Nanobody design against the UPF0225 protein ThimaDRAFT_0760

The target is the bacterial UPF0225 protein ThimaDRAFT_0760, possibly a single domain of it. The site spans several strands, part of a helix and a long loop.

Target sequence: MKLLDQCPCGAAAQYPACCGRYLDADLLADTAEALMRSRYVAYVRGRTDYLLRTWHPSTRPPMLDLEGSEPVRWLGLQVRRVEAGGADDRHGIVEFVARYKVGGRAHRLHETSRFAREEGRWFYVDAMV

Starting nanobody: QVQLQESGGGLVQAGGSLRLSCAASGGTSSINLMGWFRQAPGKEREFVAASRWSSGSTYYADSVRGRFTISRDNAKNTVYLEMNSLKPEDTAVYYCAATTNPFAGTMSEHSVKFWGQGTQVTVSS

Here is the predicted structure of the unmutated complex.
């Protein structure tokens, strides 16, 4: 039996019971924070299909190809602040820090992301800063 | 830190061609997307084209698709913009732009971390 690690998103659950519900089963994230965490895990796992379908149409890139000669190695995620984005909200803001490596050098992304809920689905819109 | 240097701007007749270059220097290892914005007099700065550093994927504004080609040379940390079939409407200051944000899909103005100083492109009728 392999040892199962905590979900890459940093929540206190293993992947299948955490973000795996959204990535691998058809459960919809019901909060902006849950969507943000699942999108981070989608980056970790190279799930560009999930990233594109959870991107708001107004900001969605026509394609997303994350494979290449300088891959990102994700080191962790820390959610700093959540503003609105609850199950009954139509908008949400999530502030987070993600740590990663590119070309052997460690980096830190500090982002405040905007989310919108339309027709019962949460979408990532864009970053504020 | 990262510095972007444009070259290749100038005056060209409608229907003509021009090639812009932008070289990045400094701490360039984390660049995710690099490309071009432009700003015409009295208008907001708008996206033109970008290349994803890791994959070479390219992204274009609808207004330039089919006429402009972006390419990259990772060894020189440089992107090129080949501008063909130029129109007077393409007259603008062209800015090199880069983002280090690994979550960026295409490049939006607010996601740009580094800007060049701009190079003028003037297309005469």
């Amino acid at each position: 039996m392999k040892l199962l690690d905590q979900c890459p998103c940093g929540a206190a659950a293993q992947y299948p019971a955490c973000c795996g519900r959204y990535l691998d089963a058809d459960l919809l994230a019901d909060t902006a924070e849950a969507l943000m965490r699942s999108r981070y895990v989608a980056y970790v796992r190279g799930r560009t299909d999930y990233l594109l379908r959870t991107w708001h149409p107004s900001t969605r890139p026509p394609m997303l190809d994350l494979e290449g000669s300088e891959p990102v190695r994700w080191l962790g995620l820390q959610v700093r602040r959540v503003e609105a984005g609850g199950a009954d909200d139509r908008h949400g803001i999530v502030e987070f820090v993600a740590r990663y490596k590119v070309g052997g050098r460690a980096h830190r992304l500090h982002e405040t992301s905007r989310f919108a809920r339309e027709e019962g689905r949460w979408f990532y819109v864009d970053a504020m800063v | 830190q990262v510095q972007l240097q444009e070259s290749g701007g100038g005056l060209v007749q409608a229907g003509g061609s021009l090639r812009l270059s932008c070289a990045a220097s400094g701490g360039t290892s984390s660049i995710n997307l690099m490309g071009w914005f432009r700003q015409a007099p009295g208008k907001e700065r708008e996206f033109v084209a970008a290349s994803r550093w890791s994959s070479g994927s390219t992204y274009y504004a609808d207004s330039v698709r089919g006429r402009f080609t972006i390419s990259r040379d990772n060894a020189k940390n440089t992107v090129y913009l080949e501008m063909n079939s130029l129109k007077p409407e393409d007259t603008a200051v062209y800015y090199c732009a880069a983002t280090t944000n690994p979550f960026a899909g295409t490049m939006s103005e607010h996601s740009v971390k580094f800007w060049g100083q701009g190079t003028q492109v003037t297309v005469s009728s």

All structures and binding changes here are computed from predicted interfaces, not measured. Residues are numbered sequentially along each chain, without an antibody numbering scheme. Replacements are always in the binder, and each trial modifies the reference, the best design so far.

Trial 1 makes p.Ser54Gly, p.Tyr59Lys and p.Phe103Asn, and computed binding goes down sharply. No reliable pose emerges. In the reference, the binder's CDR3 residue Phe103 nestles among target Tyr43, Trp74, Phe96 and Leu109, while its CDR2 residue Tyr59 rests on target Pro62 and Met63. Small, polar asparagine probably suits that hydrophobic pocket poorly, though the replacements cannot be separated.

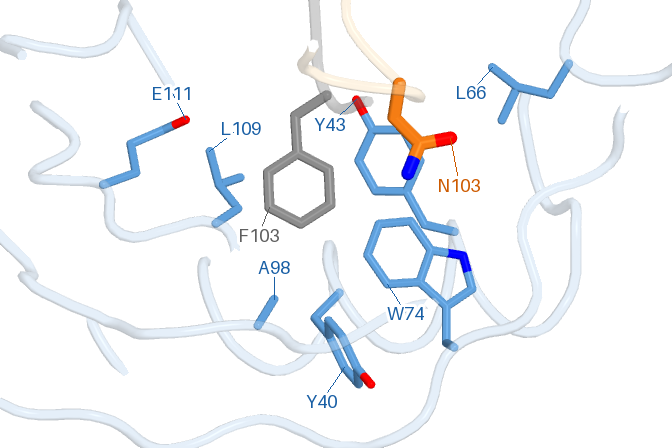
The p.Phe103Asn variant overlaid on the earlier pose near target Tyr43, Trp74 and Leu109, with the old side chain gray, the new one orange and target residues blue. In every panel, a dashed line is a polar contact in that particular model; the text follows the consensus of the predictions, so the two can differ.

Trial 2 combines p.Ser29Gly, p.Ser55Val, p.Asn101Ser and p.Ala104Gly, which the calculation strongly disfavors. The binder's position becomes uncertain. Its Ser55 had hydrogen-bonded to the backbone of target Asp65, which a valine side chain cannot do. Its Asn101 had bonded to target Glu111, which serine may be too short to reach.

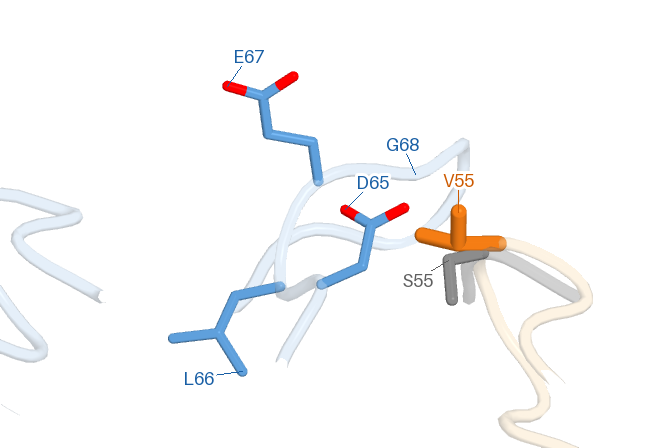
The p.Ser55Val variant overlaid on the earlier pose, beside target Asp65, Leu66 and Glu67.

In trial 3, p.Ser29Tyr, p.Pro102Ile, p.Phe103Trp and p.Gly105Ile are predicted to destabilize the complex greatly. All add bulk, and no dependable pose remains. Binder Pro102 had fitted against target Trp74, Tyr100 and Leu109, so losing its rigid ring while enlarging its neighbor may spoil the fit of CDR3.

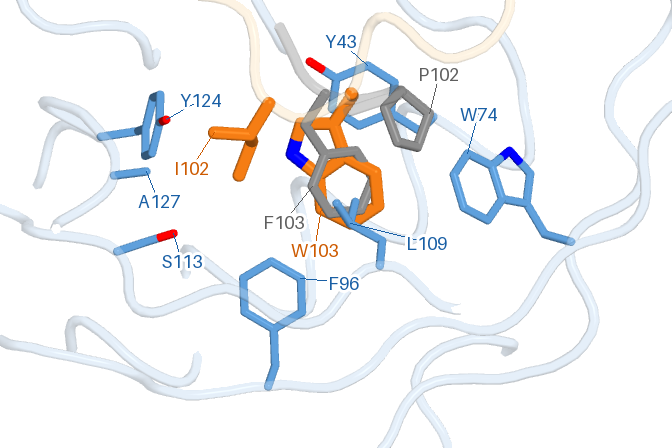
Replacements p.Phe103Trp and p.Pro102Ile with target Tyr43, Trp74, Phe96 and Leu109.

With p.Ser54Tyr, p.Thr58Ile and p.Gly105Ala in trial 4, the modelled interface deteriorates badly. The binder cannot be placed reliably. Its Ser54 had made a backbone-to-backbone hydrogen bond with target Ser69, and the other two positions only grazed the target. Tyrosine might crowd the target loop, but the contacts do not settle the cause.

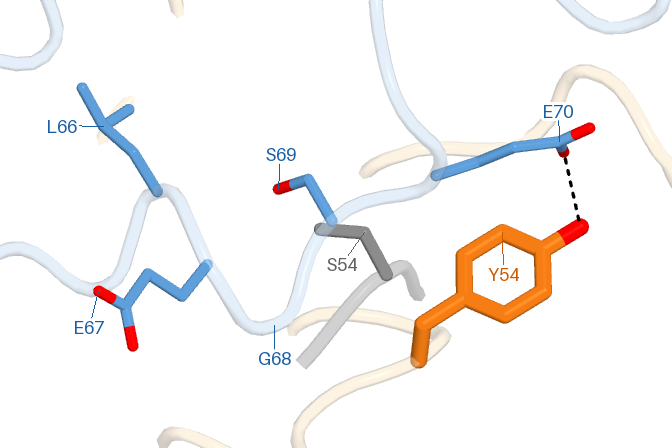
Replacement p.Ser54Tyr beside target Glu67, Gly68, Ser69 and Glu70.

Trial 5 introduces p.Ser29Asp, p.Phe103Met and p.Ala104Tyr, and computed binding goes down. Binder Met103 keeps the pocket contacts, Asp29 forms a salt bridge with target Arg105, and Tyr104 meets target Trp55 and Tyr124. However, the pose shifts: binder Ser30 leaves target His107, and CDR2 trades hydrogen bonds to the target loop for different ones. That rearrangement may outweigh the local gains.

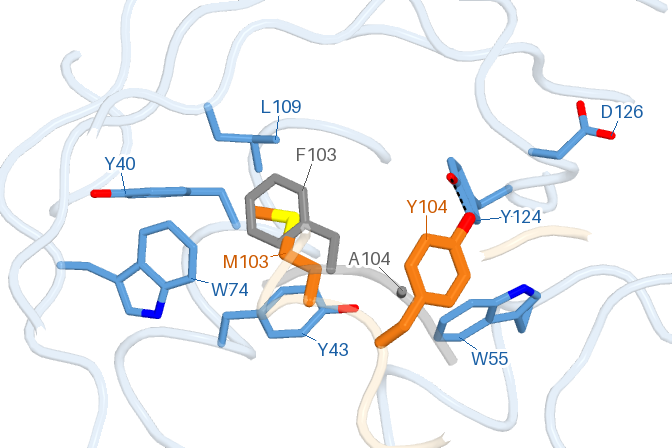
Replacements p.Phe103Met and p.Ala104Tyr among target Tyr43, Trp55, Trp74 and Tyr124.

Trial 6 brings p.Ser30Gly, p.Tyr59Trp and p.Gly105Asn, a set heavily disfavored by the calculation. No trustworthy pose results. Glycine removes the side chain that touched target His107, and tryptophan lacks the hydroxyl with which binder Tyr59 could bond to the backbone of target Met63. Either loss may contribute.

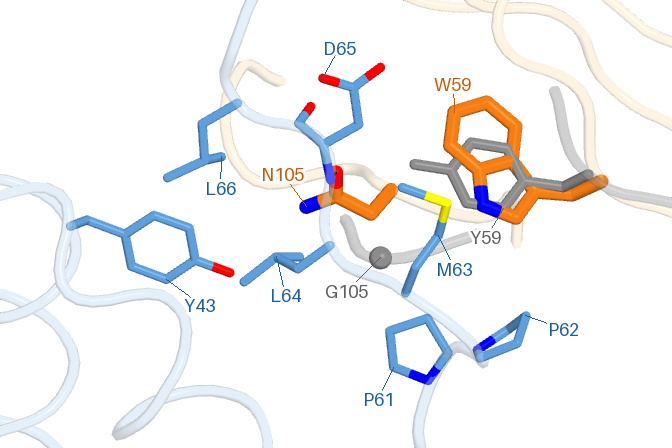
Replacements p.Tyr59Trp and p.Gly105Asn along target Pro61, Pro62, Met63 and Leu64.

In trial 7, p.Ser30Glu, p.Ser57Arg, p.Asn101Gly and p.Pro102Ser send computed binding steeply down. The pose is unresolved. Binder Asn101 and Pro102 had both lain against target Leu109, and smaller, more flexible residues plausibly give up that packing along with the bond to target Glu111.

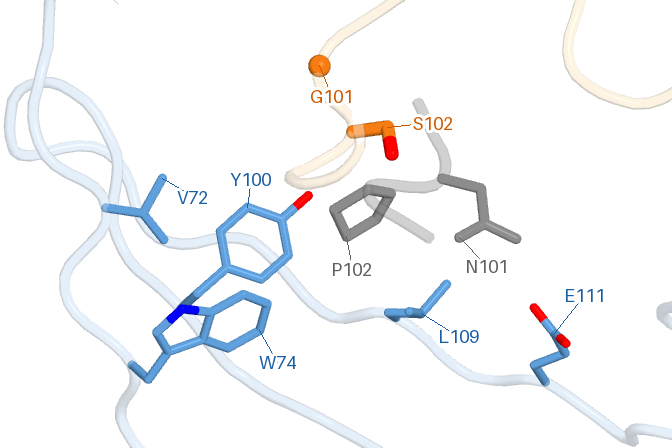
Replacements p.Pro102Ser and p.Asn101Gly near target Trp74, Tyr100, Leu109 and Glu111.

Trial 8 makes p.Asn32Tyr, p.Tyr59Leu and p.Phe103Met, and the modelled interface improves. In CDR1, binder Tyr32 reaches target Val72, where asparagine had no lasting contact. Flexible, hydrophobic Met103 preserves the pocket contacts, and Leu59 lies against target Asp65. The pose shifts, exchanging earlier CDR2 bonds for ones from binder Arg52 to the target's Asp65 backbone and from Ser54 and Ser55 to target Glu70. Methionine also appeared in trial 5, so it does not ensure a gain. This design becomes the reference.

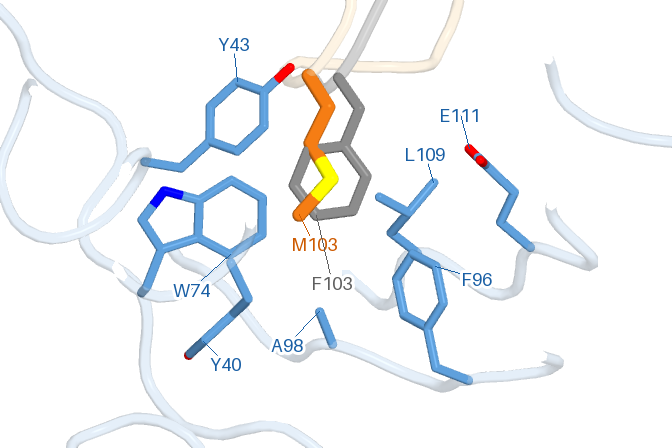
Replacement p.Phe103Met among target Tyr43, Trp74, Phe96 and Leu109.

Trial 9 applies p.Tyr32Gln, p.Arg52Ser and p.Gly105Pro, together predicted to destabilize the complex. Binder Pro105 gains contact with target Trp55 and Leu64, but Gln32 only brushes target Val72. Ser52 bonds to target Asp65 yet cannot replace arginine's salt bridge to target Glu67. The pose moves and the bonds to target Glu70 vanish, suggesting a looser hold on this acidic loop.

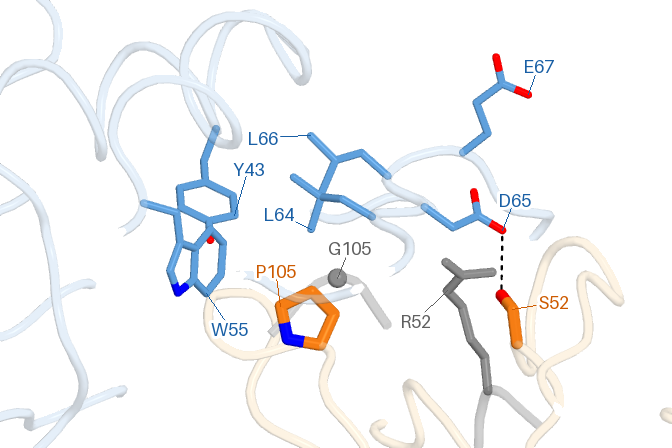
Replacements p.Gly105Pro and p.Arg52Ser with target Trp55, Leu64, Asp65 and Glu67.

For p.Arg52Ser, p.Thr100Gln and p.Asn101Leu in trial 10, computed binding goes far down. No credible pose is found. Besides the loss of arginine's charge, leucine at binder position 101 cannot hydrogen-bond to target Glu111. Ser52 still allowed a pose in trial 9, which casts some suspicion on the CDR3 replacements.

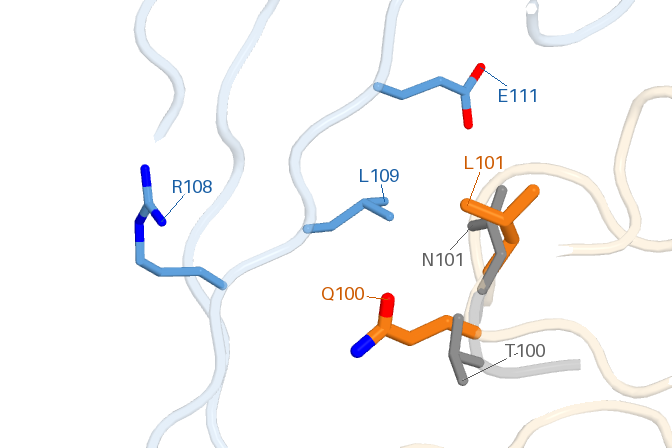
Replacements p.Asn101Leu and p.Thr100Gln near target Arg108, Leu109 and Glu111.

Trial 11 tests p.Tyr32Asn, p.Ser55Arg and p.Ser108Arg, and computed binding is essentially unchanged. The contact with target Val72 disappears, binder Arg55 lies on target Gly68 instead of Glu70, and Arg108 leaves target Pro61. In the shifted pose, new packing on target Tyr40, Pro62 and Met63 may compensate, so binder Tyr32 appears dispensable here. The reference stays.

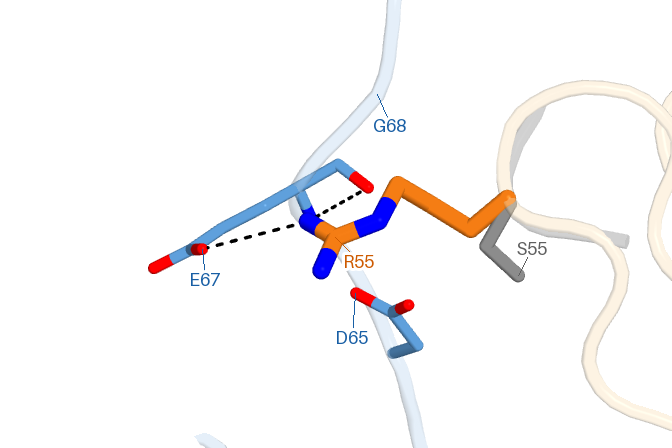
Replacement p.Ser55Arg near target Asp65, Glu67 and Gly68, with the old binder overlaid on the new pose.

In trial 12, p.Ser54Asn, p.Met103Trp, p.Gly105Asn and p.Thr106Tyr are strongly disfavored by the calculation. The binder has no well-defined placement. Its Ser54 had bonded to target Glu70 and its Thr106 had rested on target Met63. As in trial 3, tryptophan may be too large for the pocket, although neither trial tests it alone.

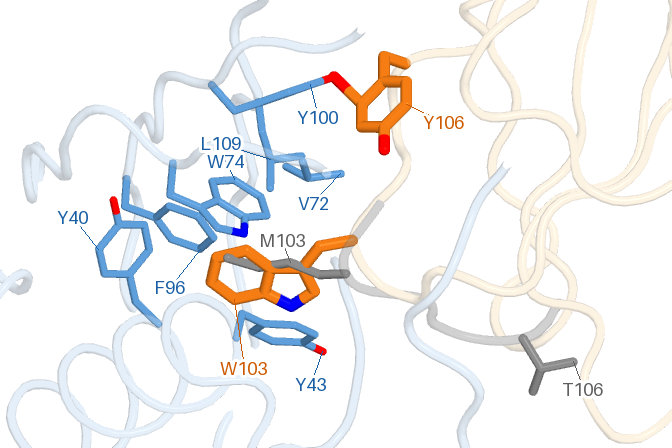
Replacements p.Met103Trp and p.Thr106Tyr with target Tyr40, Tyr43, Trp74 and Phe96.

Trial 13 combines p.Ser57Thr, p.Ala104Tyr and p.Ser111Tyr, which are predicted to stabilize the complex. Binder Thr57 keeps a hydrogen bond to target Glu67 and adds packing. Where alanine made only glancing contact, binder Tyr104 lies against target Trp55 and Tyr124 and bonds to target Glu111 and Tyr124. Binder Tyr111, unlike serine, engages target Trp55, Thr59 and Val125, while binder His110 gains a bond to target Asp126. The tyrosines seem to suit this patch by offering both a ring and a hydroxyl, though Tyr104 brought no net gain in trial 5's setting. All three carry forward into the new reference.

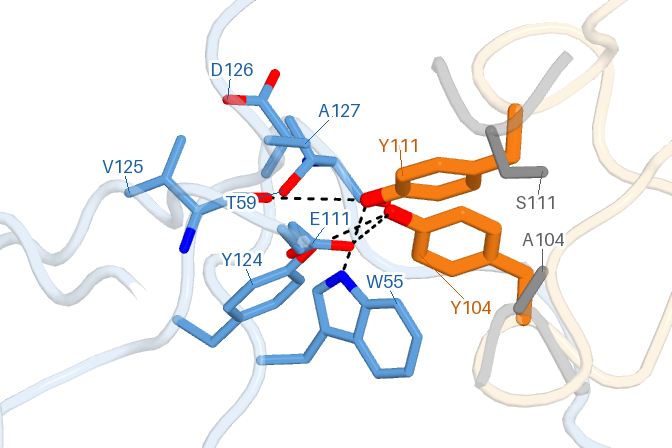
Replacements p.Ala104Tyr and p.Ser111Tyr around target Trp55, Thr59, Glu111 and Tyr124.

With p.Ser29Asp, p.Ser55Gly, p.Leu59Tyr and p.Ser108Thr in trial 14, computed binding goes up. The restored binder Tyr59 packs against and bonds to target Asp65, which leucine by now scarcely reached, and Thr108 settles on target Pro61. Binder Asp29 contributes little contact. Gly55 gives up serine's bonds but may let CDR2 resettle: binder Arg52 trades its salt bridge with target Glu67 for a backbone bond, and Thr57 bonds to the target's Ser69 backbone. This becomes the reference.

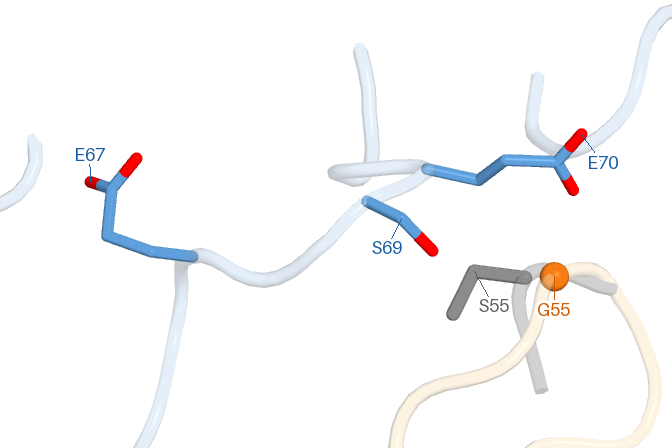
Replacement p.Ser55Gly beside target Glu67, Ser69 and Glu70.

Trial 15 makes p.Thr57Val, p.Tyr59Asn and p.Thr108Ser, and the modelled interface deteriorates markedly. Binder Val57 lacks the hydroxyl for bonding to target Ser69, the shorter Asn59 loses target Asp65, and Ser108 loses target Pro61. Binder Arg52 also drops its bond to the target's Glu67 backbone, and Pro102 leaves target Val72. These small losses probably add up.

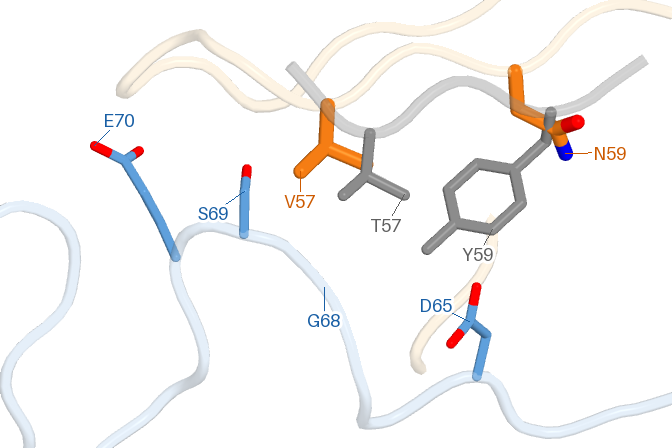
Replacements p.Thr57Val and p.Tyr59Asn near target Asp65, Ser69 and Glu70.

The best design overall comes from trial 14. Its computed binding is far above that of the start, and its interface is predicted with confidence.

Final nanobody: QVQLQESGGGLVQAGGSLRLSCAASGGTDSIYLMGWFRQAPGKEREFVAASRWSGGTTYYADSVRGRFTISRDNAKNTVYLEMNSLKPEDTAVYYCAATTNPMYGTMTEHYVKFWGQGTQVTVSS

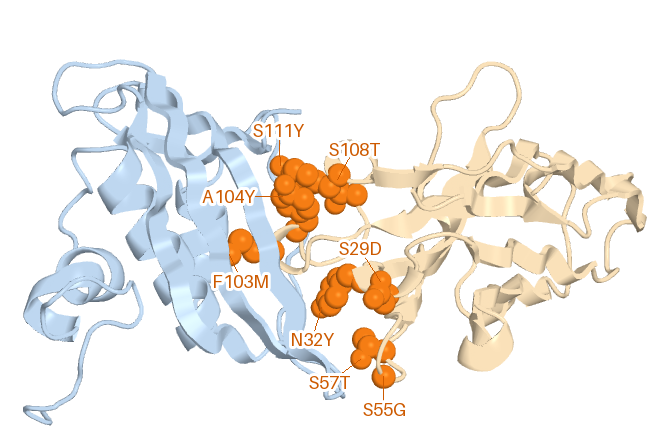
The final complex, with the target pale blue, the binder pale orange and side chains that differ from the start as orange spheres.

The predictions favor an interface carried by CDR3. Binder position 103 takes methionine or phenylalanine in the pocket of target Tyr43, Trp74, Phe96 and Leu109, supported by rigid Pro102 and by Asn101 bonding to target Glu111. Tyrosines at binder positions 104 and 111 together cover the patch around target Trp55. Along the target's long loop, the favored binder residues are hydrogen-bond donors (Arg52, Thr57 and Tyr59), with Thr108 and Tyr32 supplying peripheral packing.

Because replacements always came in groups, the cautions are tentative. The predictions argue against tryptophan or asparagine at binder position 103, replacing its Asn101, Pro102, Ser54 or Gly105, and stripping CDR2 of the side chains that bond to the target loop.